Scientist: What is the target, and where does the binder sit?

Colleague: It is FlgF, a flagellar basal-body rod protein from Legionella. The site is a largely nonpolar, helical surface with loops alongside. Every structure and outcome here is a model's prediction, with no measurement behind it.

Scientist: The target sequence is MDPVLYNSMNASQLDFYRQNILGHNMANINSPGFKADLFQAQSLYVTGSVQSSQAFAVTQPAGTDFSDGPLLTTGRDLDVAVLGNGWFVVQDTKGKEAFTKAGDFRVTENGMLVTGGNRPVIGDGGPISIPPAQRIEIGTDGTISIVPFDGPPSEVVVLDRLKLVKLKPEQIHKDVDGLMKLNRAGTVPSDASIRVVKGALEGSNVSPVEQMISMINSGQDFNARMRVIGAVDSNAQKLAQLLQL

The starting minibinder, which has three helices, is SPLLTFEEFVQELKDVLKEIKKETSDPDKQYEIMLKYLQGSDTYPAEKIKEAIELLKFLHKNYRIAKAASQ

Predicted complex (target, then binder):
Amino acid sequence: MDPVLYNSMNASQLDFYRQNILGHNMANINSPGFKADLFQAQSLYVTGSVQSSQAFAVTQPAGTDFSDGPLLTTGRDLDVAVLGNGWFVVQDTKGKEAFTKAGDFRVTENGMLVTGGNRPVIGDGGPISIPPAQRIEIGTDGTISIVPFDGPPSEVVVLDRLKLVKLKPEQIHKDVDGLMKLNRAGTVPSDASIRVVKGALEGSNVSPVEQMISMINSGQDFNARMRVIGAVDSNAQKLAQLLQL
Amino acid sequence: SPLLTFEEFVQELKDVLKEIKKETSDPDKQYEIMLKYLQGSDTYPAEKIKEAIELLKFLHKNYRIAKAASQ
């Protein structure tokens, strides 16, 4: 099969793939702790394959940019950012541990501590429950304390501690639910050296510069402009402007 | 001296961004700095540098539109 012909036949699928990645990243520019999807379009390796479906099997789930997003000061008591290479531990819909940088915590009506994405936050004893409280404090080591609702303001009760873990990028992947999961089954122990900042969030790491480098690094700097130019929506008229030198 | 290879160019861009991130975490400021860097670069073929600049401008426009739409 001619490599030039095959690449031409797959151009619309690559444009659709790139539009989906770009659109997903842009939809999440304000999502706390969001880790951008990378462009992993591969040149088809035609010398070893005659099946186009096999070529698009190498368009495996996009790699993920695990670099830190900006630190955003919010002043909200339940907003928490993790310093360094730390991650919060949450529970996914299957009840398994997953990992996130999203520290936009809230307490549900049932007293469960959850992220903004409604994922139970895991502490030393499993999912964290908060009884009725005047104030909730999250210490720099992840310790969760309250002033009880009907207690004196000086009575501080330690409830739990956020489970904070250190992960190497090669240990994890971003799952379809937006949470990080271990590549190999197991558990990760808490790391007592990890620190958090109250009243702040880690923002999304989506940026134009990162996306440019990702698209170029995929070996498609010639095709990246043309494929992104095929994007629909509010970008159609801007495509005409980009064709002006 | 010879121009960078593709892999060296990508690594140069990553290294430049690493230095930019020491200065600012604001994606708009990072865009401005990287744009100026590329406009002054002669380490890679000029037509490829021009394409990288046009890609960066396009991605920044889309970023700005998405940011405004989410407010």
């Amino acid at each position: 099969m001619d490599p030039v012909l095959y690449n031409s036949m797959n151009a619309s699928q690559l444009d659709f793939y790139r539009q989906n990645i770009l659109g997903h990243n842009m939809a999440n520019i304000n999502s706390p702790g969001f880790k951008a999807d990378l462009f992993q379009a591969q040149s088809l390796y035609v010398t070893g394959s005659v099946q186009s479906s096999q070529a698009f099997a190498v368009t495996q789930p996009a790699g993920t940019d695990f670099s830190d997003g900006p630190l955003l000061t919010t002043g909200r008591d339940l907003d928490v950012a993790v310093l360094g290479n730390g991650w919060f531990v949450v529970q996914d819909t299957k009840g398994k541990e997953a990992f996130t940088k999203a520290g936009d915590f809230r307490v549900t009506e049932n007293g469960m501590l959850v992220t903004g994405g409604n994922r139970p936050v895991i502490g030393d004893g499993g999912p964290i429950s908060i009884p009725p409280a005047q104030r909730i404090e999250i210490g720099t080591d992840g310790t969760i304390s309250i002033v009880p609702f009907d207690g004196p303001p000086s009575e501080v009760v330690v409830l739990d501690r956020l489970k904070l873990v250190k992960l190497k990028p090669e240990q994890i992947h971003k799952d379809v639910d937006g949470l990080m999961k271990l590549n190999r089954a197991g558990t990760v122990p808490s790391d007592a050296s990890i620190r958090v900042v109250k009243g702040a969030l880690e923002g999304s790491n989506v940026s134009p510069v990162e996306q440019m480098i990702s698209m170029i690094n995929s070996g498609q700097d010639f095709n990246a402009r043309m494929r992104v130019i095929g994007a629909v929506d509010s970008n159609a008229q801007k495509l005409a402007q980009l064709l002006q030198l | 001296s010879p121009l960078l290879t593709f892999e060296e160019f990508v690594q140069e861009l990553k290294d430049v961004l690493k230095e930019i991130k020491k200065e600012t975490s604001d994606p708009d400021k990072q865009y401005e700095i990287m744009l100026k860097y590329l406009q002054g670069s002669d380490t890679y073929p000029a037509e490829k540098i021009k394409e990288a600049i046009e890609l960066l401008k396009f991605l920044h426009k889309n970023y700005r539109i998405a940011k405004a739409a989410s407010q």

What does A66Y do, in the binder's third helix?

Colleague: The mutant is predicted to bind more tightly and becomes the running best. Ala66 touches only the target's Met26, whereas tyrosine also reaches Ala27, Ile29, Val232 and Ala236. The ring probably covers nonpolar surface that a methyl group leaves exposed.

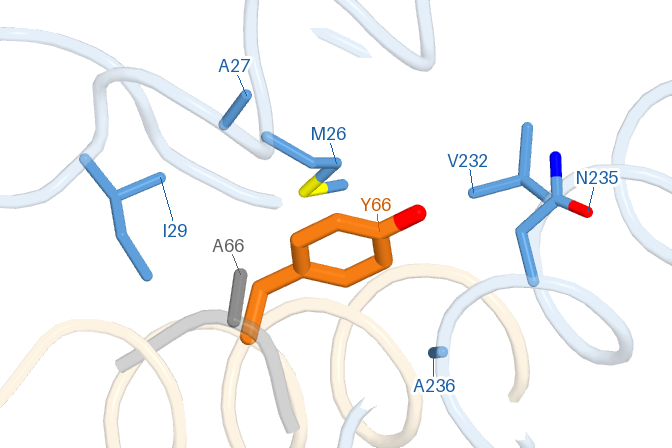
A66Y near target Met26, Ile29 and Val232, with the old side chain gray, the new one orange and target residues blue. These views use one predicted model apiece and draw its polar contacts as dashes; a bond that most other predictions lack is treated as absent in the text.

Scientist: And L59Q, in the same helix?

Colleague: The predicted effect is negative. Leu59 nestles among the target's Leu22, Pro208, Gln211, Met212, Met215 and Ile229. Glutamine loses Leu22, Met215 and Ile229, suggesting that an amide suits this greasy pocket poorly.

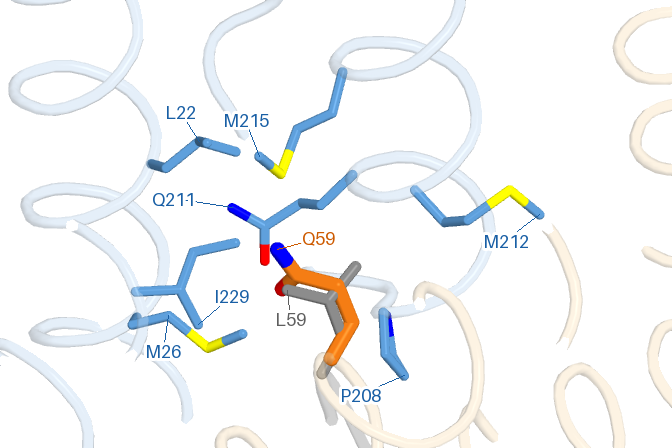
L59Q among target Leu22, Pro208, Met212 and Met215.

Scientist: What about F6Y+V10I, in the first helix?

Colleague: It is predicted to be neutral, so neither replacement stays. Tyr6 keeps phenylalanine's contact with target Ile216 and adds a hydrogen bond to its backbone, while Ile10 meets target Asn217 as valine does. The extra bond may only compensate for displaced water.

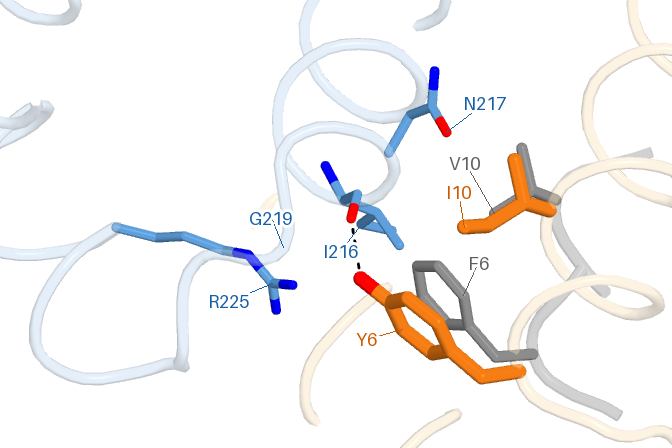
F6Y+V10I beside target Ile216 and Asn217.

Scientist: How does A52Y+N62L fare?

Colleague: This mutant is more likely to bind, by the model, and is the new running best. Ala52 only grazes target Met212 and Ile216, while Tyr52 rests against Ile216. Leu62 gives up asparagine's hydrogen bond to the backbone of target Asp233, but still touches that residue and adds Leu22, Met26 and Val232. Better nonpolar burial is a plausible reason, though the credit belongs to the pair.

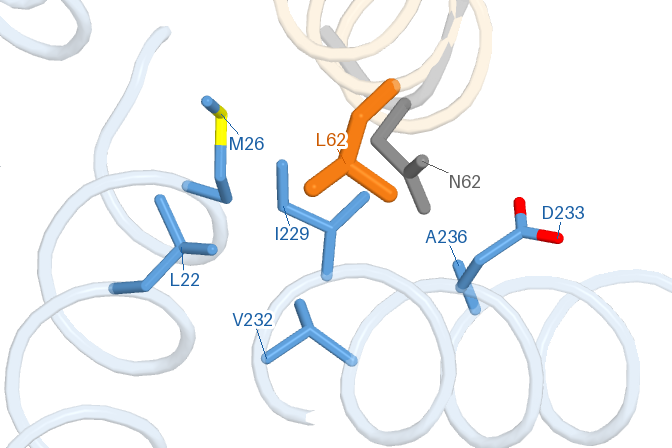
N62L near target Leu22, Met26, Val232 and Asp233.

Scientist: Suppose we restore two original residues with L62N+Y66A.

Colleague: Binding is predicted to be weaker. Asn62 merely brushes target Met26, and Ala66 touches Ile29 in place of Met26, Ala27 and Val232. Both larger side chains lean on the same patch, which now seems poorly covered.

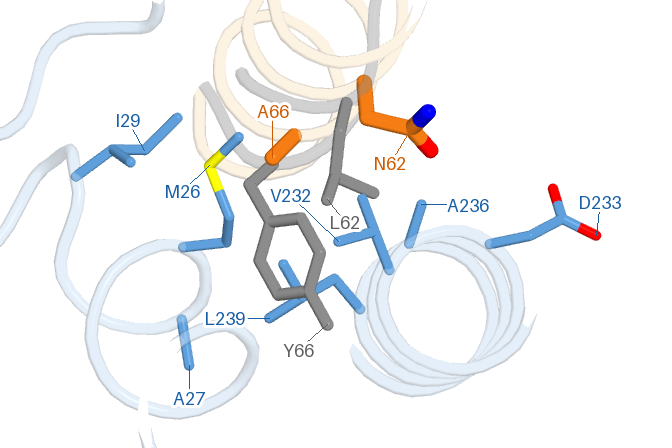
L62N+Y66A by target Met26, Ile29 and Val232.

Scientist: And L59H+Y66F?

Colleague: The pair is predicted to be deleterious. His59 loses leucine's contacts with target Leu22 and Ile229, and Phe66 keeps Met26 but loses Ala27 and Val232. A polar ring may fit the pocket badly, but we cannot separate that from removing tyrosine's hydroxyl.

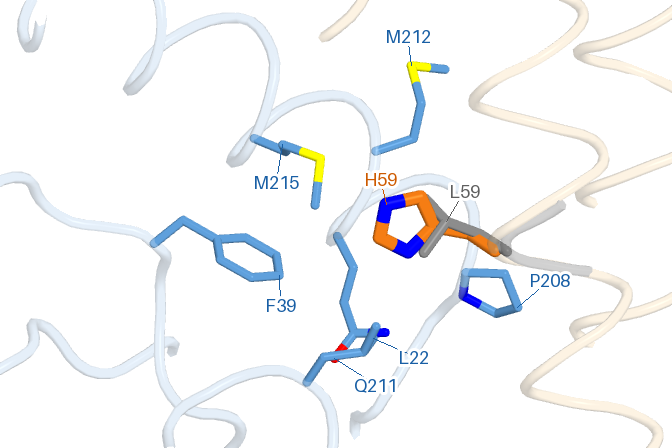
L59H near target Pro208, Met212 and Met215, with the old binder laid onto the new pose.

Scientist: What happens with L17Y+L62Q?

Colleague: By the model, it is less likely to bind. In the first helix, Tyr17 meets target Val209, Glu210 and Ile213 just as leucine does. Gln62 retains only a faint touch on target Met26, and the binder's Lys21 loses its salt bridge to target Glu210. The lost packing at 62 is a likely contributor, though it is not isolated.

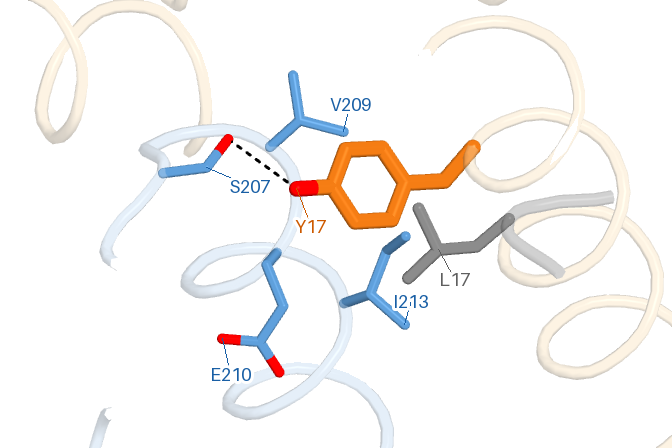
L17Y against target Val209, Glu210 and Ile213.

Scientist: And K67L, near the binder's end?

Colleague: Predicted binding is about the same, so lysine stays. Either residue lies against target Ile29, perhaps because lysine's carbon chain already supplies what leucine offers.

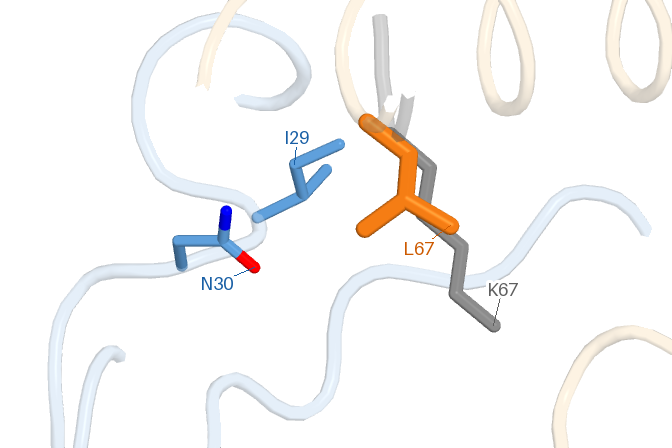
K67L beside target Ile29 and Asn30.

Scientist: What does L59N+I65Q do?

Colleague: The mutant is predicted to bind more weakly. Asn59 forms a hydrogen bond to the backbone of target Pro208 but abandons the rest of the pocket. Gln65 loses isoleucine's contact with target Ala236. The new bond apparently cannot make up for the missing packing.

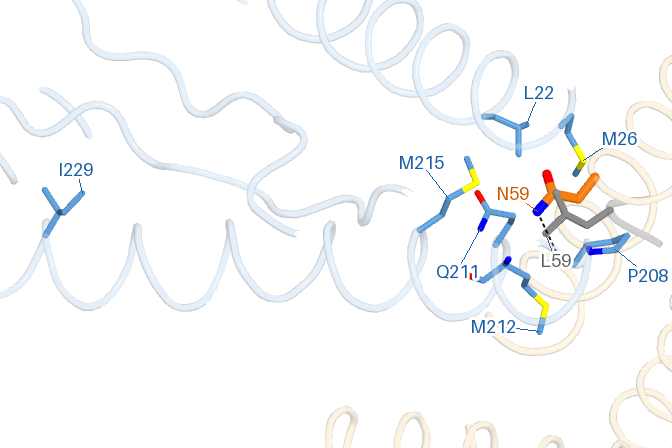
L59N near target Pro208, Met212 and Met215.

Scientist: How about F58Y?

Colleague: The predicted effect is neutral, and it is not kept. Phe58 touches target Ile229 and Asp233, while tyrosine meets Met226 instead, seemingly an even exchange.

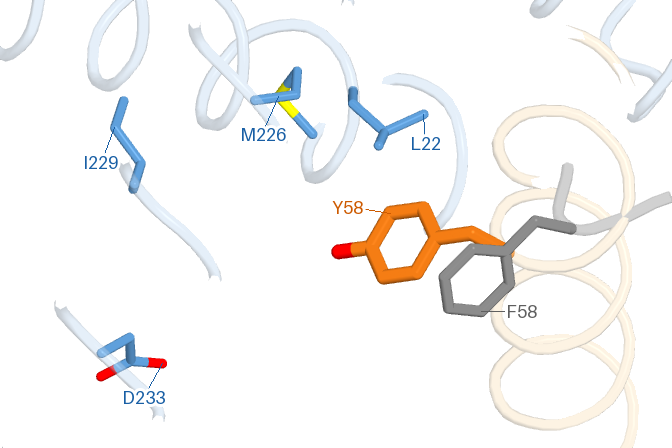
F58Y near target Met226, Ile229 and Asp233.

Scientist: And L17W+F58D?

Colleague: That is predicted to be beneficial, and it becomes the running best. Trp17 keeps leucine's contacts with target Val209, Glu210 and Ile213 and extends to Ser207. Asp58 still touches target Ile229 but loses Asp233, and the binder's Lys21 loses its salt bridge. The broad indole may cover the surface better, though either replacement could be responsible.

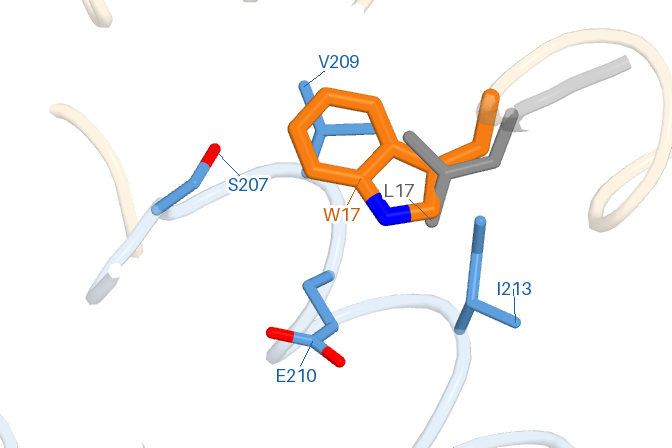
L17W against target Ser207, Val209, Glu210 and Ile213.

Scientist: What about V10I+K61E?

Colleague: Its predicted effect is negative. Ile10 adds target Ile216 to valine's contact with Asn217. Lys61 has no stable partner, and glutamate only skims target Val232. Nearby, the binder's Leu59, Leu62 and Tyr66 lose some packing. An acid close to target Asp233 might unsettle the helix's fit, but the contacts leave the cause uncertain.

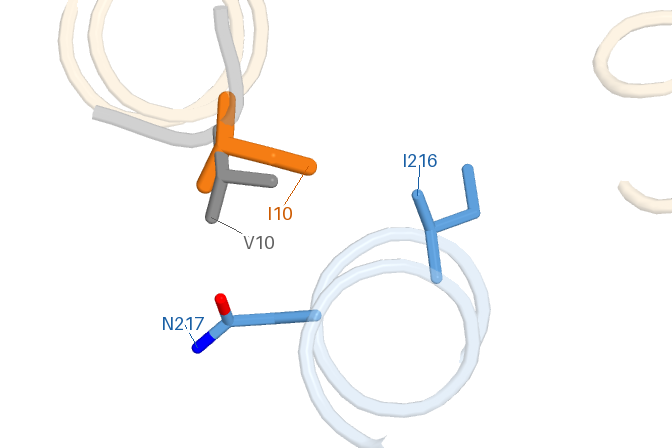
V10I beside target Ile216 and Asn217.

Scientist: And S41V, in a binder loop?

Colleague: It is predicted to be neutral and is left out. Neither serine nor valine makes lasting contact with the target.

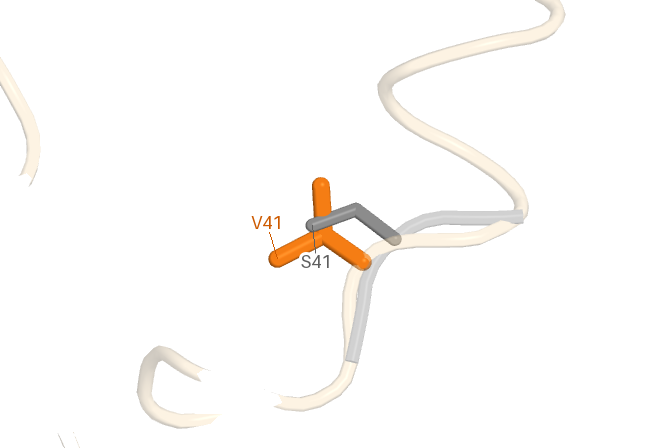
S41V, with no target residue close enough to be drawn.

Scientist: What does L59A do?

Colleague: This mutant is predicted to bind far more weakly. Of leucine's partners on the target, alanine keeps only Pro208, probably leaving a cavity. Together with the polar replacements here, that suggests the pocket needs both bulk and nonpolar character.

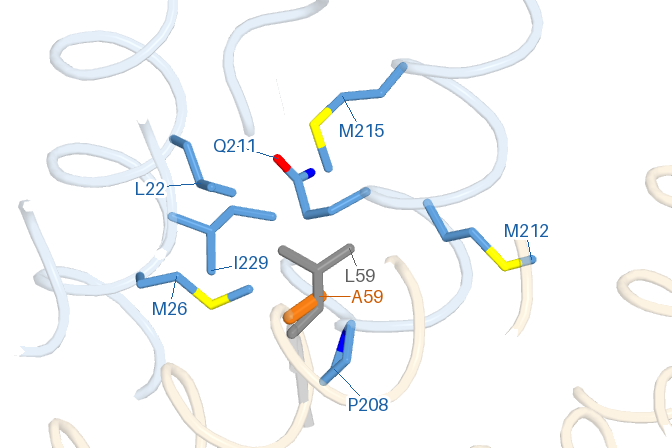
L59A among target Leu22, Pro208, Met212 and Met215.

Scientist: And Y66T?

Colleague: The model makes it much less likely to bind. Threonine keeps target Ala27 and Ile29 but loses Met26, Val232 and Ala236. It appears too short to span the patch, so a hydroxyl alone is no substitute for tyrosine.

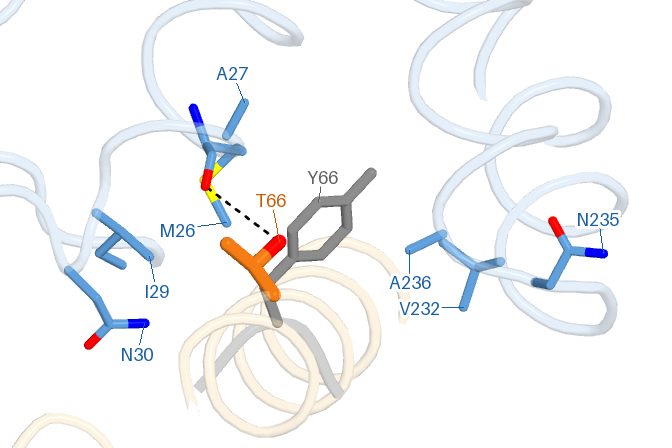
Y66T near target Met26, Ala27, Ile29 and Val232.

Scientist: What about Y66I?

Colleague: The replacement is predicted to be deleterious. Isoleucine holds target Met26 and Ile29 and picks up Leu243 and Leu245, but loses Ala27, Val232 and Ala236. Even a new salt bridge from binder Lys61 to target Asp233 does not compensate. The ring's shape and reach seem to matter beyond its greasiness.

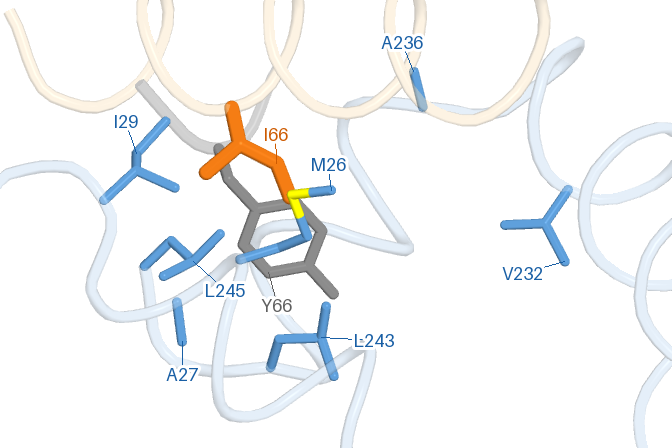
Y66I near target Met26, Ile29, Leu243 and Leu245.

Scientist: And W17Y+Y66A?

Colleague: Weaker binding is predicted. Tyr17 loses tryptophan's contact with target Ser207, and Ala66 keeps only target Met26. Both cover less surface, and their shares of the loss cannot be separated.

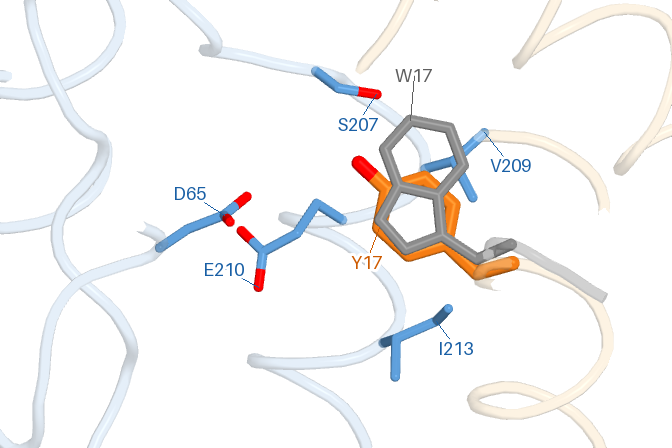
W17Y by target Ser207, Val209, Glu210 and Ile213.

Scientist: Which design is best overall?

Colleague: The one carrying L17W+A52Y+F58D+N62L+A66Y. It is predicted to bind far more tightly than the starting design, and the model is confident in its interface.

Its sequence is SPLLTFEEFVQELKDVWKEIKKETSDPDKQYEIMLKYLQGSDTYPAEKIKEYIELLKDLHKLYRIYKAASQ

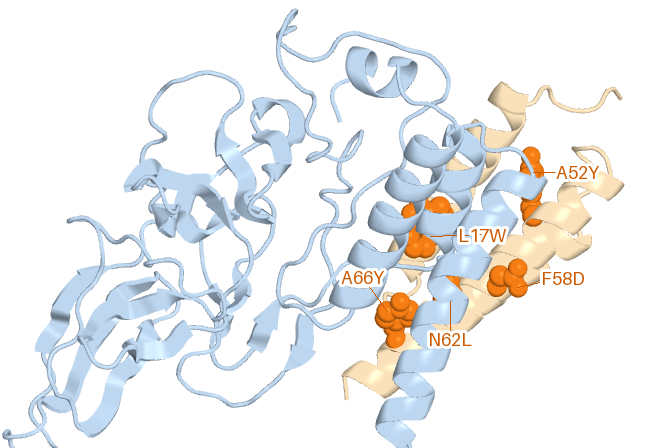
The final complex, with the target pale blue, the binder pale orange and side chains that differ from the start as orange spheres.

Scientist: So what does this target want from a binder?

Colleague: The predictions favor nonpolar coverage, mainly from the binder's third helix. Leu59 fills the pocket around target Pro208, Met212 and Met215, and Tyr66 spans target Met26, Ile29 and Val232. These have the clearest support. Leu62 beside them, Tyr52 on target Ile216, Trp17 over target Val209 and Ile213, and Asp58 are favored too, but each arrives as part of a pair. The binder's Leu55, Leu56 and Tyr63 also pack at the interface, though they are never varied.

Binder positions 41, 58 and 67 appear more tolerant. The predictions argue against small or polar residues at 59, shorter side chains at 66, probably amides at 62, and giving up nonpolar packing for a lone hydrogen bond.